# A nanobody and its actinomycete target, mutant by mutant

The starting design is a 124-residue nanobody that rests its three binding loops (CDRs) against strands and adjoining loops of its target, an Actinomycetes membrane protein implicated in regulation of membrane protease activity.

Starting nanobody: EVQLVESGGGLVQPGGSLRLSCAASGFRLSDVFMSWVRQAPGKGLEWVAVIHPKIDFIDYVDSVKGRFTISRDNAKKSLYLQMNSLRAEDTAVYYCARVKPITGRELLDGIDVRGQGTLVTVSS

Target, possibly one domain of the protein: MDPEVVGKLGTVVTRIRGGERPGEVVVLVRGTKETFIAYSDDPIDLDETVLVFSSRGNRAVDVTPAPWAVV

Computed backbone of the complex, before any changes:
């Protein structure tokens, strides 16, 4: 579990295909940019802004679209 | 059945404050994004503030940052908007809305439930 990443905005750098087919997001956390494996129920394309709402551990996170938000 | 009911609107002078309330029923506030949106006379709908269901994430449109505060009470199934330093351009009908964000779409496109609104008039 990584509680510091929950609540952070991130940018999709590997397309999230949806369901159990994750992608990757980059998140500014702990003063640096870190890459996480990112799951979402629905697909999310490259360069989209997302919100991390849960940590699965092992650098995996759950994200939802946040297209109104500025990273 | 799913309902949102807004209250707390009224007439206020510029520089004044109002607190809007939204009572939710038929769903858990902790499961969904919630937003306050507004429609000024003769204009389209504009999102004002958004709050995540579980985590401490809140965002505002730039024109209200520092003046408005969204909050919620999950136990009371209530959403709030504290509006300070009100301006004439804040005059609008304010709606409480449930949002399911859609990738590549505006926040407003994700609204699936909203109330009938509460009128805020900021005027001398």
């Amino acid at each position: 579990m990584d509680p510091e990443v929950v609540g952070k905005l991130g940018t999709v750098v590997t397309r999230i295909r949806g369901g159990e087919r994750p992608g990757e997001v980059v998140v500014l956390v702990r003063g640096t940019k870190e890459t996480f494996i990112a799951y979402s129920d629905d697909p999310i394309d490259l360069d989209e802004t997302v919100l991390v709402f849960s940590s699965r551990g092992n650098r995996a996170v759950d994200v939802t679209p946040a297209p109104w938000a500025v990273v | 059945e799913v309902q949102l009911v807004e209250s707390g609107g009224g007439l206020v002078q510029p520089g004044g404050s109002l607190r809007l309330s939204c009572a939710a029923s038929g769903f858990r506030l902790s499961d969904v994004f919630m937003s306050w949106v507004r429609q000024a006379p003769g204009k389209g709908l504009e999102w004002v503030a958004v709050i995540h269901p579980k985590i401490d994430f809140i965002d505002y449109v730039d024109s209200v940052k520092g003046r408005f505060t969204i909050s919620r009470d999950n136990a009371k199934k209530s959403l709030y908007l504290q509006m300070n330093s009100l301006r004439a351009e804040d005059t609008a009908v304010y709606y409480c809305a449930r949002v399911k964000p859609i990738t590549g779409r505006e926040l407003l496109d994700g609204i699936d439930v909203r109330g009938q609104g509460t009128l805020v008039t900021v005027s001398s």

Numbering is sequential along each chain, with no antibody scheme. The binder's Phe33, Trp47, Val50, Asp59, Pro101 and Leu107 gather around target Trp68. Binder His52, Ile55 and Phe57 cover a hydrophobic patch around target Leu51, and binder Thr103 meets target Pro65.

All structures and effects here are computed, and none has experimental confirmation.

## Mutant 1

Q: Is complex formation favoured or disfavoured by asparagine in place of binder Gly104?

A: Neither; it is predicted to be about unchanged. This CDR3 glycine only grazes target Glu48 and Pro67. Asparagine lies against Glu48 and hydrogen-bonds to it, but binder His52 loses contact with target Leu51, perhaps offsetting the gain. Glycine stays.

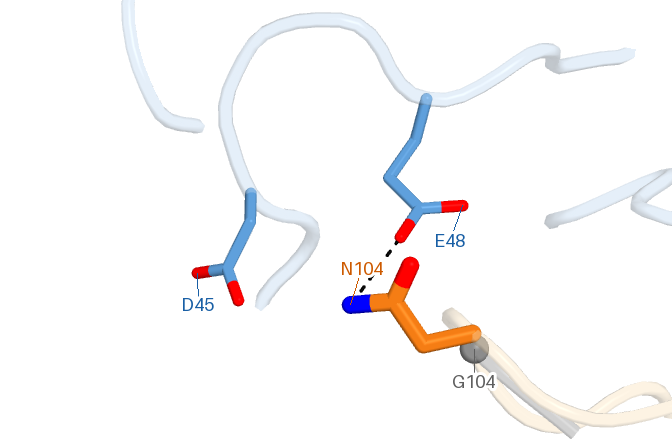
Asparagine (orange) replaces Gly104 (gray), with target Asp45 and Glu48 in blue. Dashes in these pictures mark polar contacts in a single prediction; the text follows the consensus of the predictions, so the two can differ.

## Mutant 2

Q: Would tyrosine in place of Gly104 likely compromise the binder's hold?

A: Yes, a weaker hold is predicted. Glycine's light contacts give way to a complex that cannot be modelled reliably. Since asparagine is tolerated, the ring may simply be too bulky.

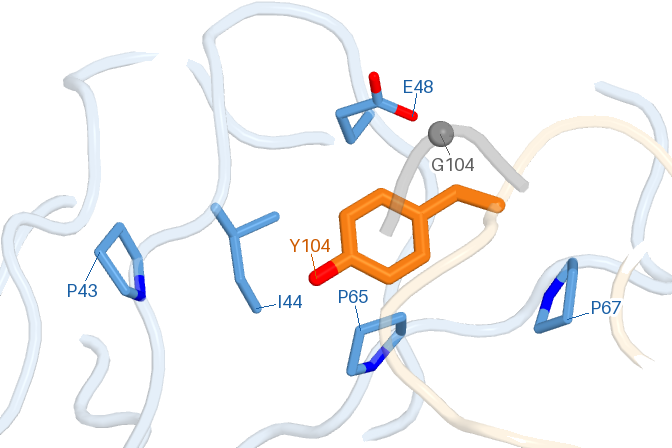
Tyrosine replaces Gly104, with target Pro43, Ile44, Glu48, Pro65 and Pro67.

## Mutant 3

Q: Assume aspartate in place of binder Val50. Is binding predicted to drop?

A: Yes, it is predicted to drop. This CDR2 valine touches target Trp68, whereas the mutant has no dependable placement. Burying a charge beside the tryptophan ring is probably costly.

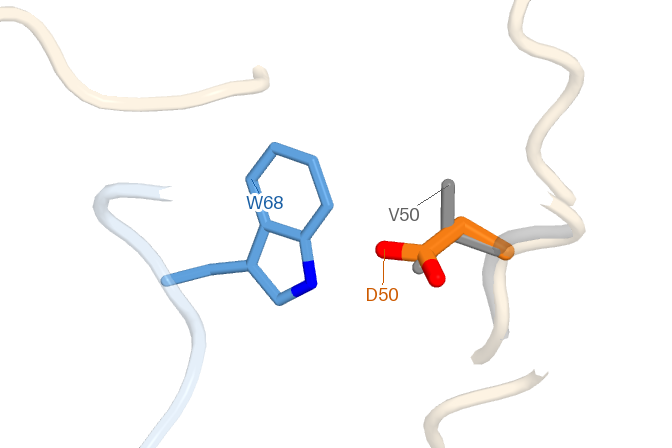
Aspartate replaces Val50, overlaid on the earlier pose with target Trp68.

## Mutant 4

Q: Should the binder with tyrosine in place of Leu107 bind worse than the best design so far?

A: Yes, worse in the prediction. Leucine in CDR3 flanks target Trp68; with tyrosine, the binding arrangement is uncertain. A larger, rigid ring may fit that space poorly.

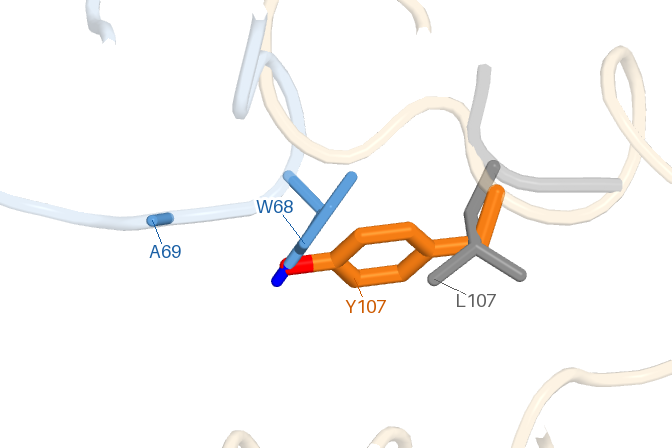
Tyrosine replaces Leu107, overlaid on the earlier pose with target Trp68 and Ala69.

## Mutant 5

Q: With methionine in place of Ile55, does the binder hold on as well as before?

A: No, it is expected to hold less well. This CDR2 isoleucine contacts target Val6, Gly7, Leu51 and Phe53, while the mutant cannot be placed with confidence. Methionine is also hydrophobic, so its length and flexibility may be the difficulty.

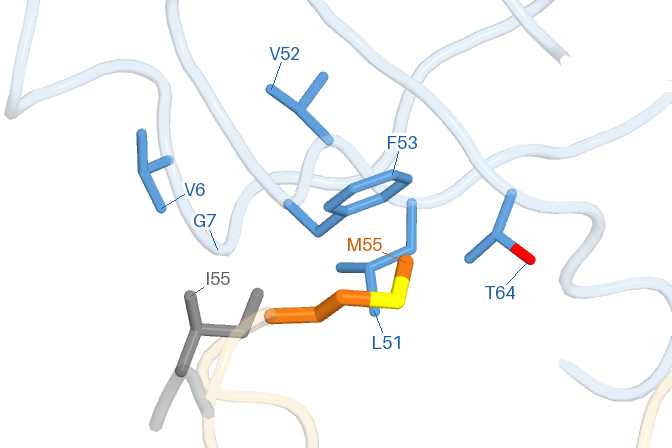
Methionine replaces Ile55, overlaid on the earlier pose with target Val6, Gly7, Leu51 and Phe53.

## Mutant 6

Q: Is complex formation favoured or disfavoured by alanine in place of binder Thr103?

A: Strongly favoured, by prediction. Threonine in CDR3 touches only target Pro65; alanine also reaches Ile44 and Glu48. Elsewhere, binder Asp59 gains a hydrogen bond to target Trp68. The smaller side chain plausibly lets the loop settle closer. Ala103 is carried forward.

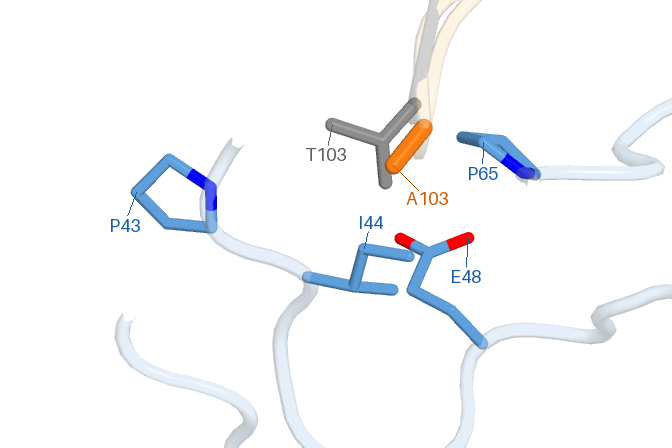
Alanine replaces Thr103, with target Pro43, Ile44, Glu48 and Pro65.

## Mutant 7

Q: Would leucine in place of Pro101 likely compromise the binder's hold?

A: Yes, the modelled hold is far weaker. Leucine keeps target Trp68 but trades Pro65 for Pro67. Binder Phe33 loses Trp68, and binder Lys100 loses a salt bridge with target Asp42. Proline's rigidity may shape CDR3 in a way that supports these contacts.

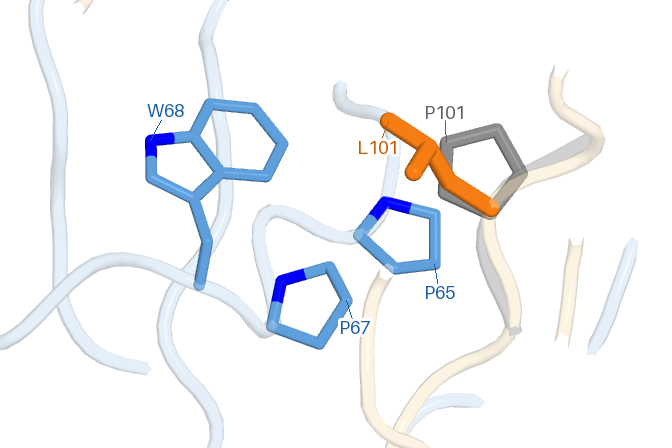
Leucine replaces Pro101, with target Pro65, Pro67 and Trp68.

## Mutant 8

Q: Assume threonine in place of binder His52. Is binding predicted to drop?

A: Yes, a steep drop is predicted. The CDR2 histidine rests on target Leu51 and Phe53, and without it no reliable arrangement emerges. Threonine may be too short to cover them.

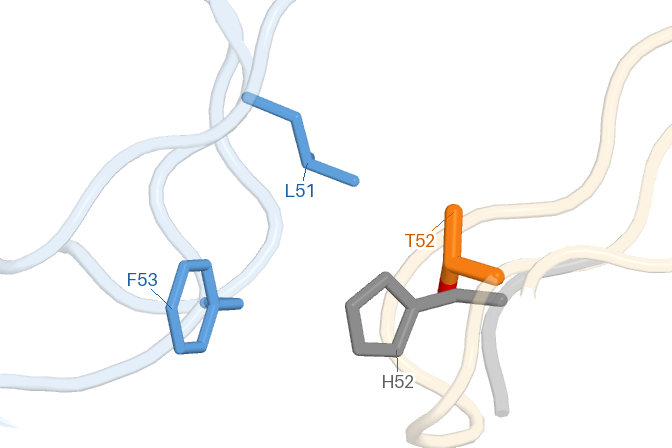
Threonine replaces His52, overlaid on the earlier pose with target Leu51 and Phe53.

## Mutant 9

Q: Should the binder with proline in place of Phe57 bind worse than the best design so far?

A: Yes, far worse as computed. In that design, the phenylalanine spans target Leu9, Leu51 and Trp68; the mutant's placement is uncertain. Proline removes the aromatic surface and may also distort the CDR2 backbone.

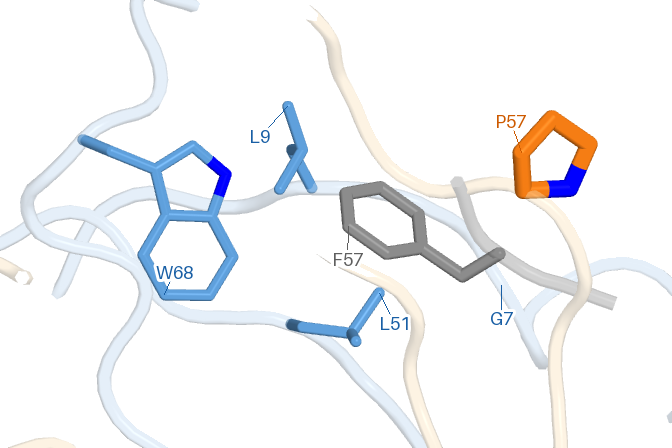
Proline replaces Phe57, overlaid on the earlier pose with target Leu9, Leu51 and Trp68.

## Mutant 10

Q: With isoleucine in place of Phe57, does the binder hold on as well as before?

A: No, its predicted hold is much poorer, and its position is unreliable. Hydrophobicity alone seems insufficient: bridging target Leu9, Leu51 and Trp68 probably takes a broad, flat ring.

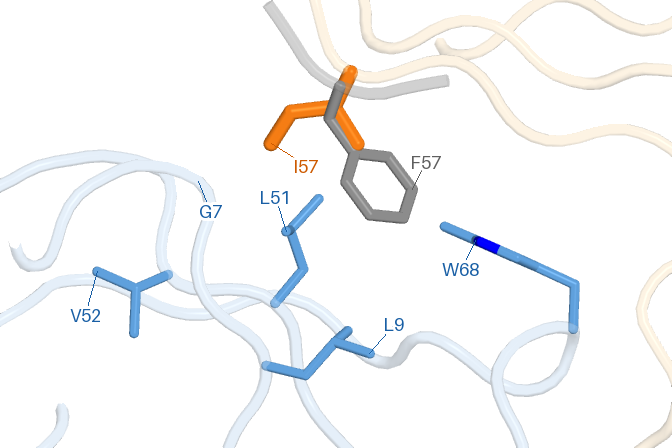
Isoleucine replaces Phe57, with target Leu9, Leu51 and Trp68.

## Mutant 11

Q: Is complex formation favoured or disfavoured by tryptophan in place of binder Val50?

A: Heavily disfavoured, by prediction. Valine fits beside target Trp68, but the mutant yields no convincing complex. The added ring probably crowds the space that the target's own tryptophan occupies.

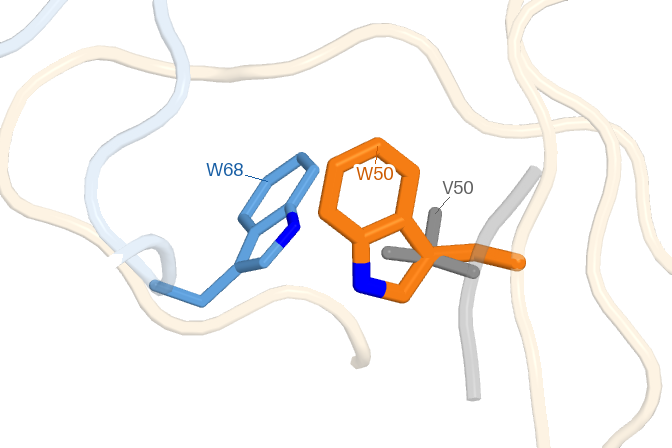
Tryptophan replaces Val50, with target Trp68.

## Mutant 12

Q: Would threonine in place of Ile58 likely compromise the binder's hold?

A: Unlikely; the hold is predicted to tighten. Neither residue at this CDR2 position touches the target consistently, so contacts do not explain the gain. Thr58 is carried forward alongside Ala103.

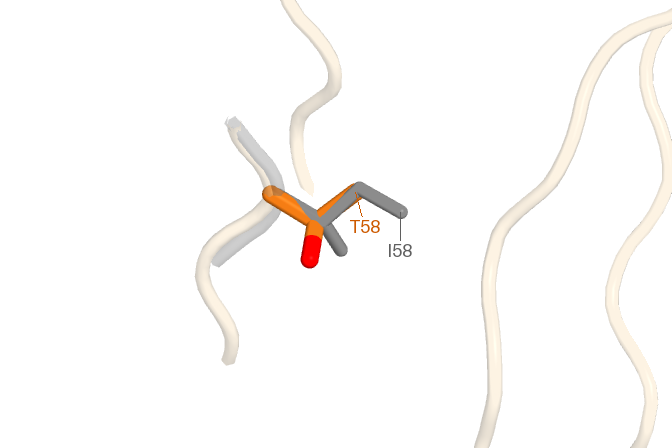
Threonine replaces Ile58, with no target residue near enough to draw.

## Mutant 13

Q: Assume leucine in place of binder Ile55. Is binding predicted to drop?

A: Yes, a drop is predicted. Leucine retains target Val6 and Phe53 but loses Leu51, and binder His52 parts from Phe53. Leucine and isoleucine are the same size, which suggests that branching matters here.

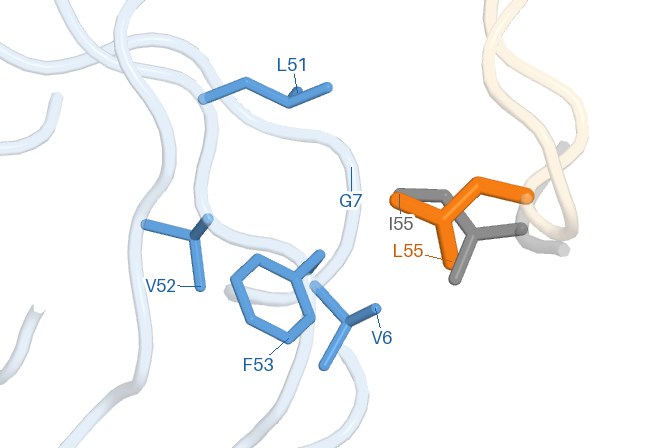
Leucine replaces Ile55, with target Val6, Leu51 and Phe53.

## Mutant 14

Q: Should the binder with valine in place of Ile55 bind worse than the best design so far?

A: Yes, it is expected to bind far worse. Valine keeps target Val6 and Phe53 but misses Leu51. It branches like isoleucine yet is one carbon smaller, so reach seems to matter too.

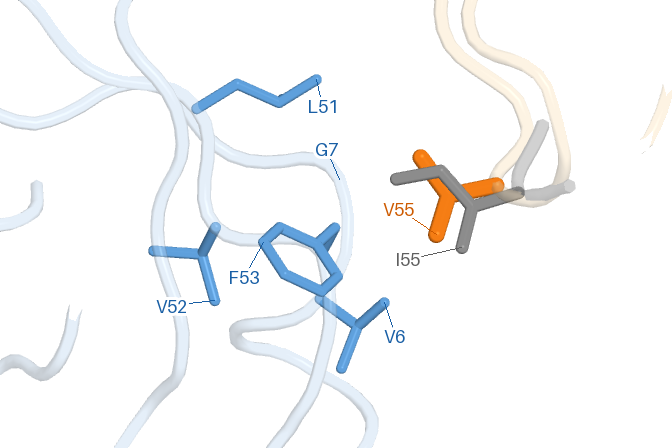
Valine replaces Ile55, with target Val6, Leu51 and Phe53.

## Mutant 15

Q: With tyrosine in place of Phe57, does the binder hold on as well as before?

A: Yes, and even better in the prediction. Tyrosine preserves the ring contacts with target Leu9, Leu51 and Trp68 and adds a hydrogen bond to Trp68, while binder Asp59 loses its own. The hydroxyl may be the better partner, being cheaper to bury than a charge. Tyr57 joins Thr58 and Ala103.

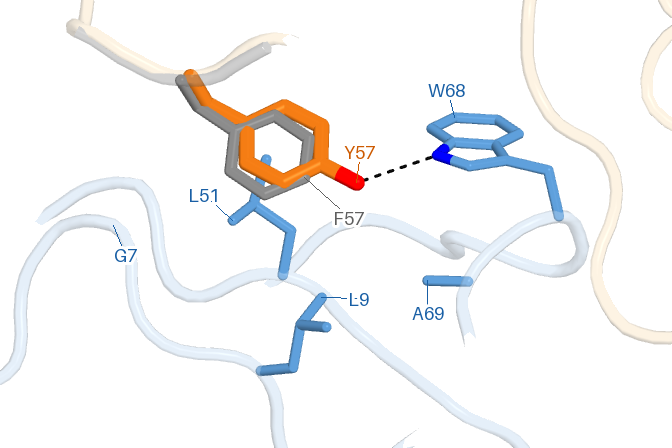
Tyrosine replaces Phe57, with target Leu9, Leu51 and Trp68.

## Mutant 16

Q: Is complex formation favoured or disfavoured by glutamine in place of binder Phe33?

A: Strongly disfavoured, as modelled. This CDR1 ring touches target Leu51, Thr64 and Trp68; glutamine keeps only Trp68. A flexible polar chain apparently cannot link the strand surface to the tryptophan as the ring does.

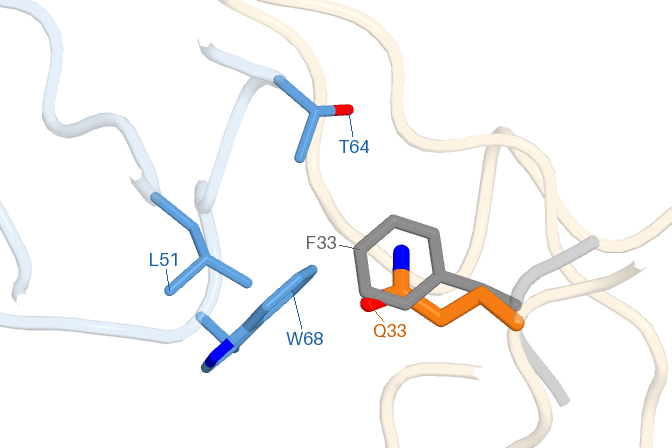
Glutamine replaces Phe33, with target Leu51, Thr64 and Trp68.

## Mutant 17

Q: Would asparagine in place of Asp59 likely compromise the binder's hold?

A: Yes, severely, according to the prediction. Both residues lie against target Trp68 from CDR2, so contacts leave the loss unexplained. With their shapes so alike, the negative charge may matter.

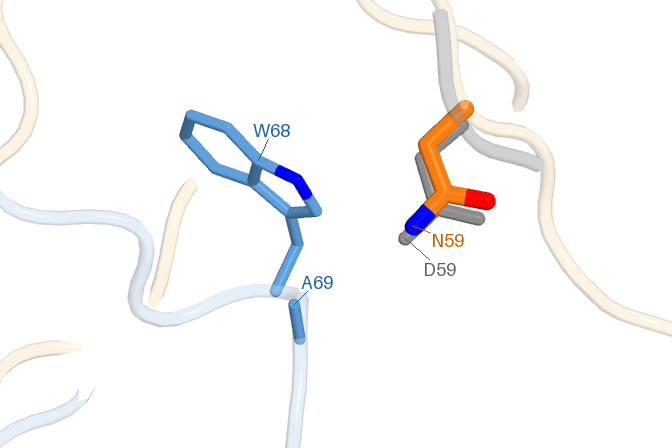
Asparagine replaces Asp59, with target Trp68 and Ala69.

## Mutant 18

Q: Assume threonine in place of binder Val50. Is binding predicted to drop?

A: Yes, it is predicted to fall sharply. Threonine still touches target Trp68, but binder Ala103 loses target Glu48 while binder Pro101 gains target Pro67. Exchanging a methyl for a hydroxyl barely alters size, so polarity beside Trp68 is the likely cost, as with aspartate.

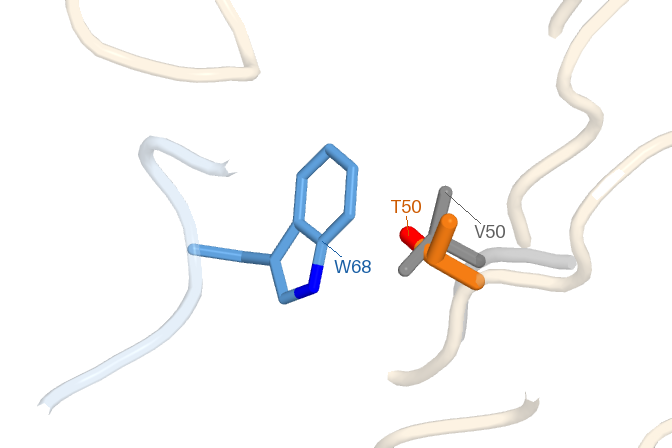
Threonine replaces Val50, with target Trp68.

## Mutant 19

Q: Should the binder with threonine in place of Ile55 bind worse than the best design so far?

A: Yes, weaker binding is expected. Threonine keeps target Val6 and Phe53 and adds Gly7, but like leucine and valine it misses Leu51, a plausible shared cause. The contacts do not explain why valine suffers more.

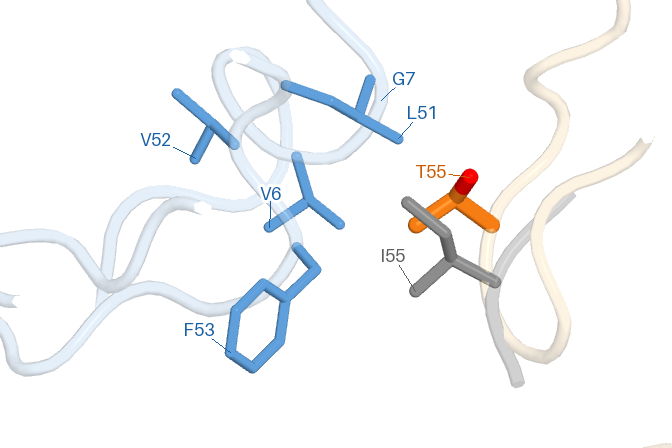
Threonine replaces Ile55, with target Val6, Gly7, Leu51 and Phe53.

## What this target wants

The best design overall carries tyrosine in place of Phe57, threonine in place of Ile58 and alanine in place of Thr103. It is predicted to bind far better than the start, and its interface is modelled with confidence.

Final nanobody: EVQLVESGGGLVQPGGSLRLSCAASGFRLSDVFMSWVRQAPGKGLEWVAVIHPKIDYTDYVDSVKGRFTISRDNAKKSLYLQMNSLRAEDTAVYYCARVKPIAGRELLDGIDVRGQGTLVTVSS

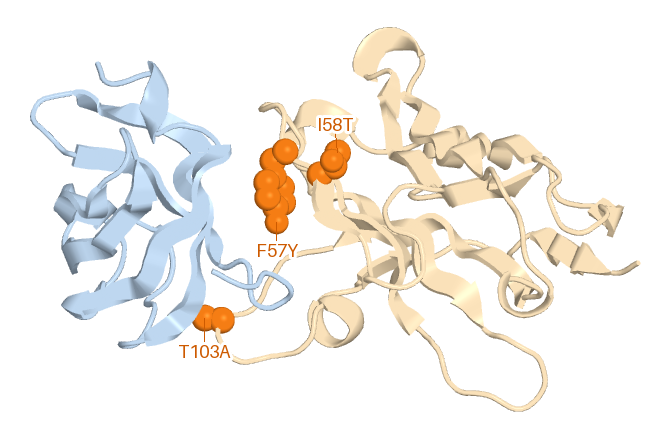
The final complex shows the target in pale blue, the binder in pale orange and the changed side chains as orange spheres.

The predictions favour a close, largely nonpolar enclosure for target Trp68, formed by binder Phe33, Trp47, Val50, Tyr57, Pro101 and Leu107, together with Asp59. Position 50 does best small and nonpolar, while 33 and 57 do best with aromatic rings that also reach target Leu51, and tyrosine at 57 adds a hydrogen bond. Framework Trp47 is untested.

Over target Leu51 and Phe53, they favour the binder's His52 ring and the particular shape of Ile55. Near target Glu48 and Pro65, they favour a compact CDR3, with alanine at 103 and either asparagine or glycine at 104; the glycine makes a backbone hydrogen bond to Glu48 in the final design. Binder Thr58 helps without steady contact.

The predictions argue against polarity or bulk at binder position 50, tyrosine at 104 or 107, losing the rings at 33, 52 or 57, and giving up Pro101. Even close substitutes for Ile55 and Asp59 are expected to weaken binding.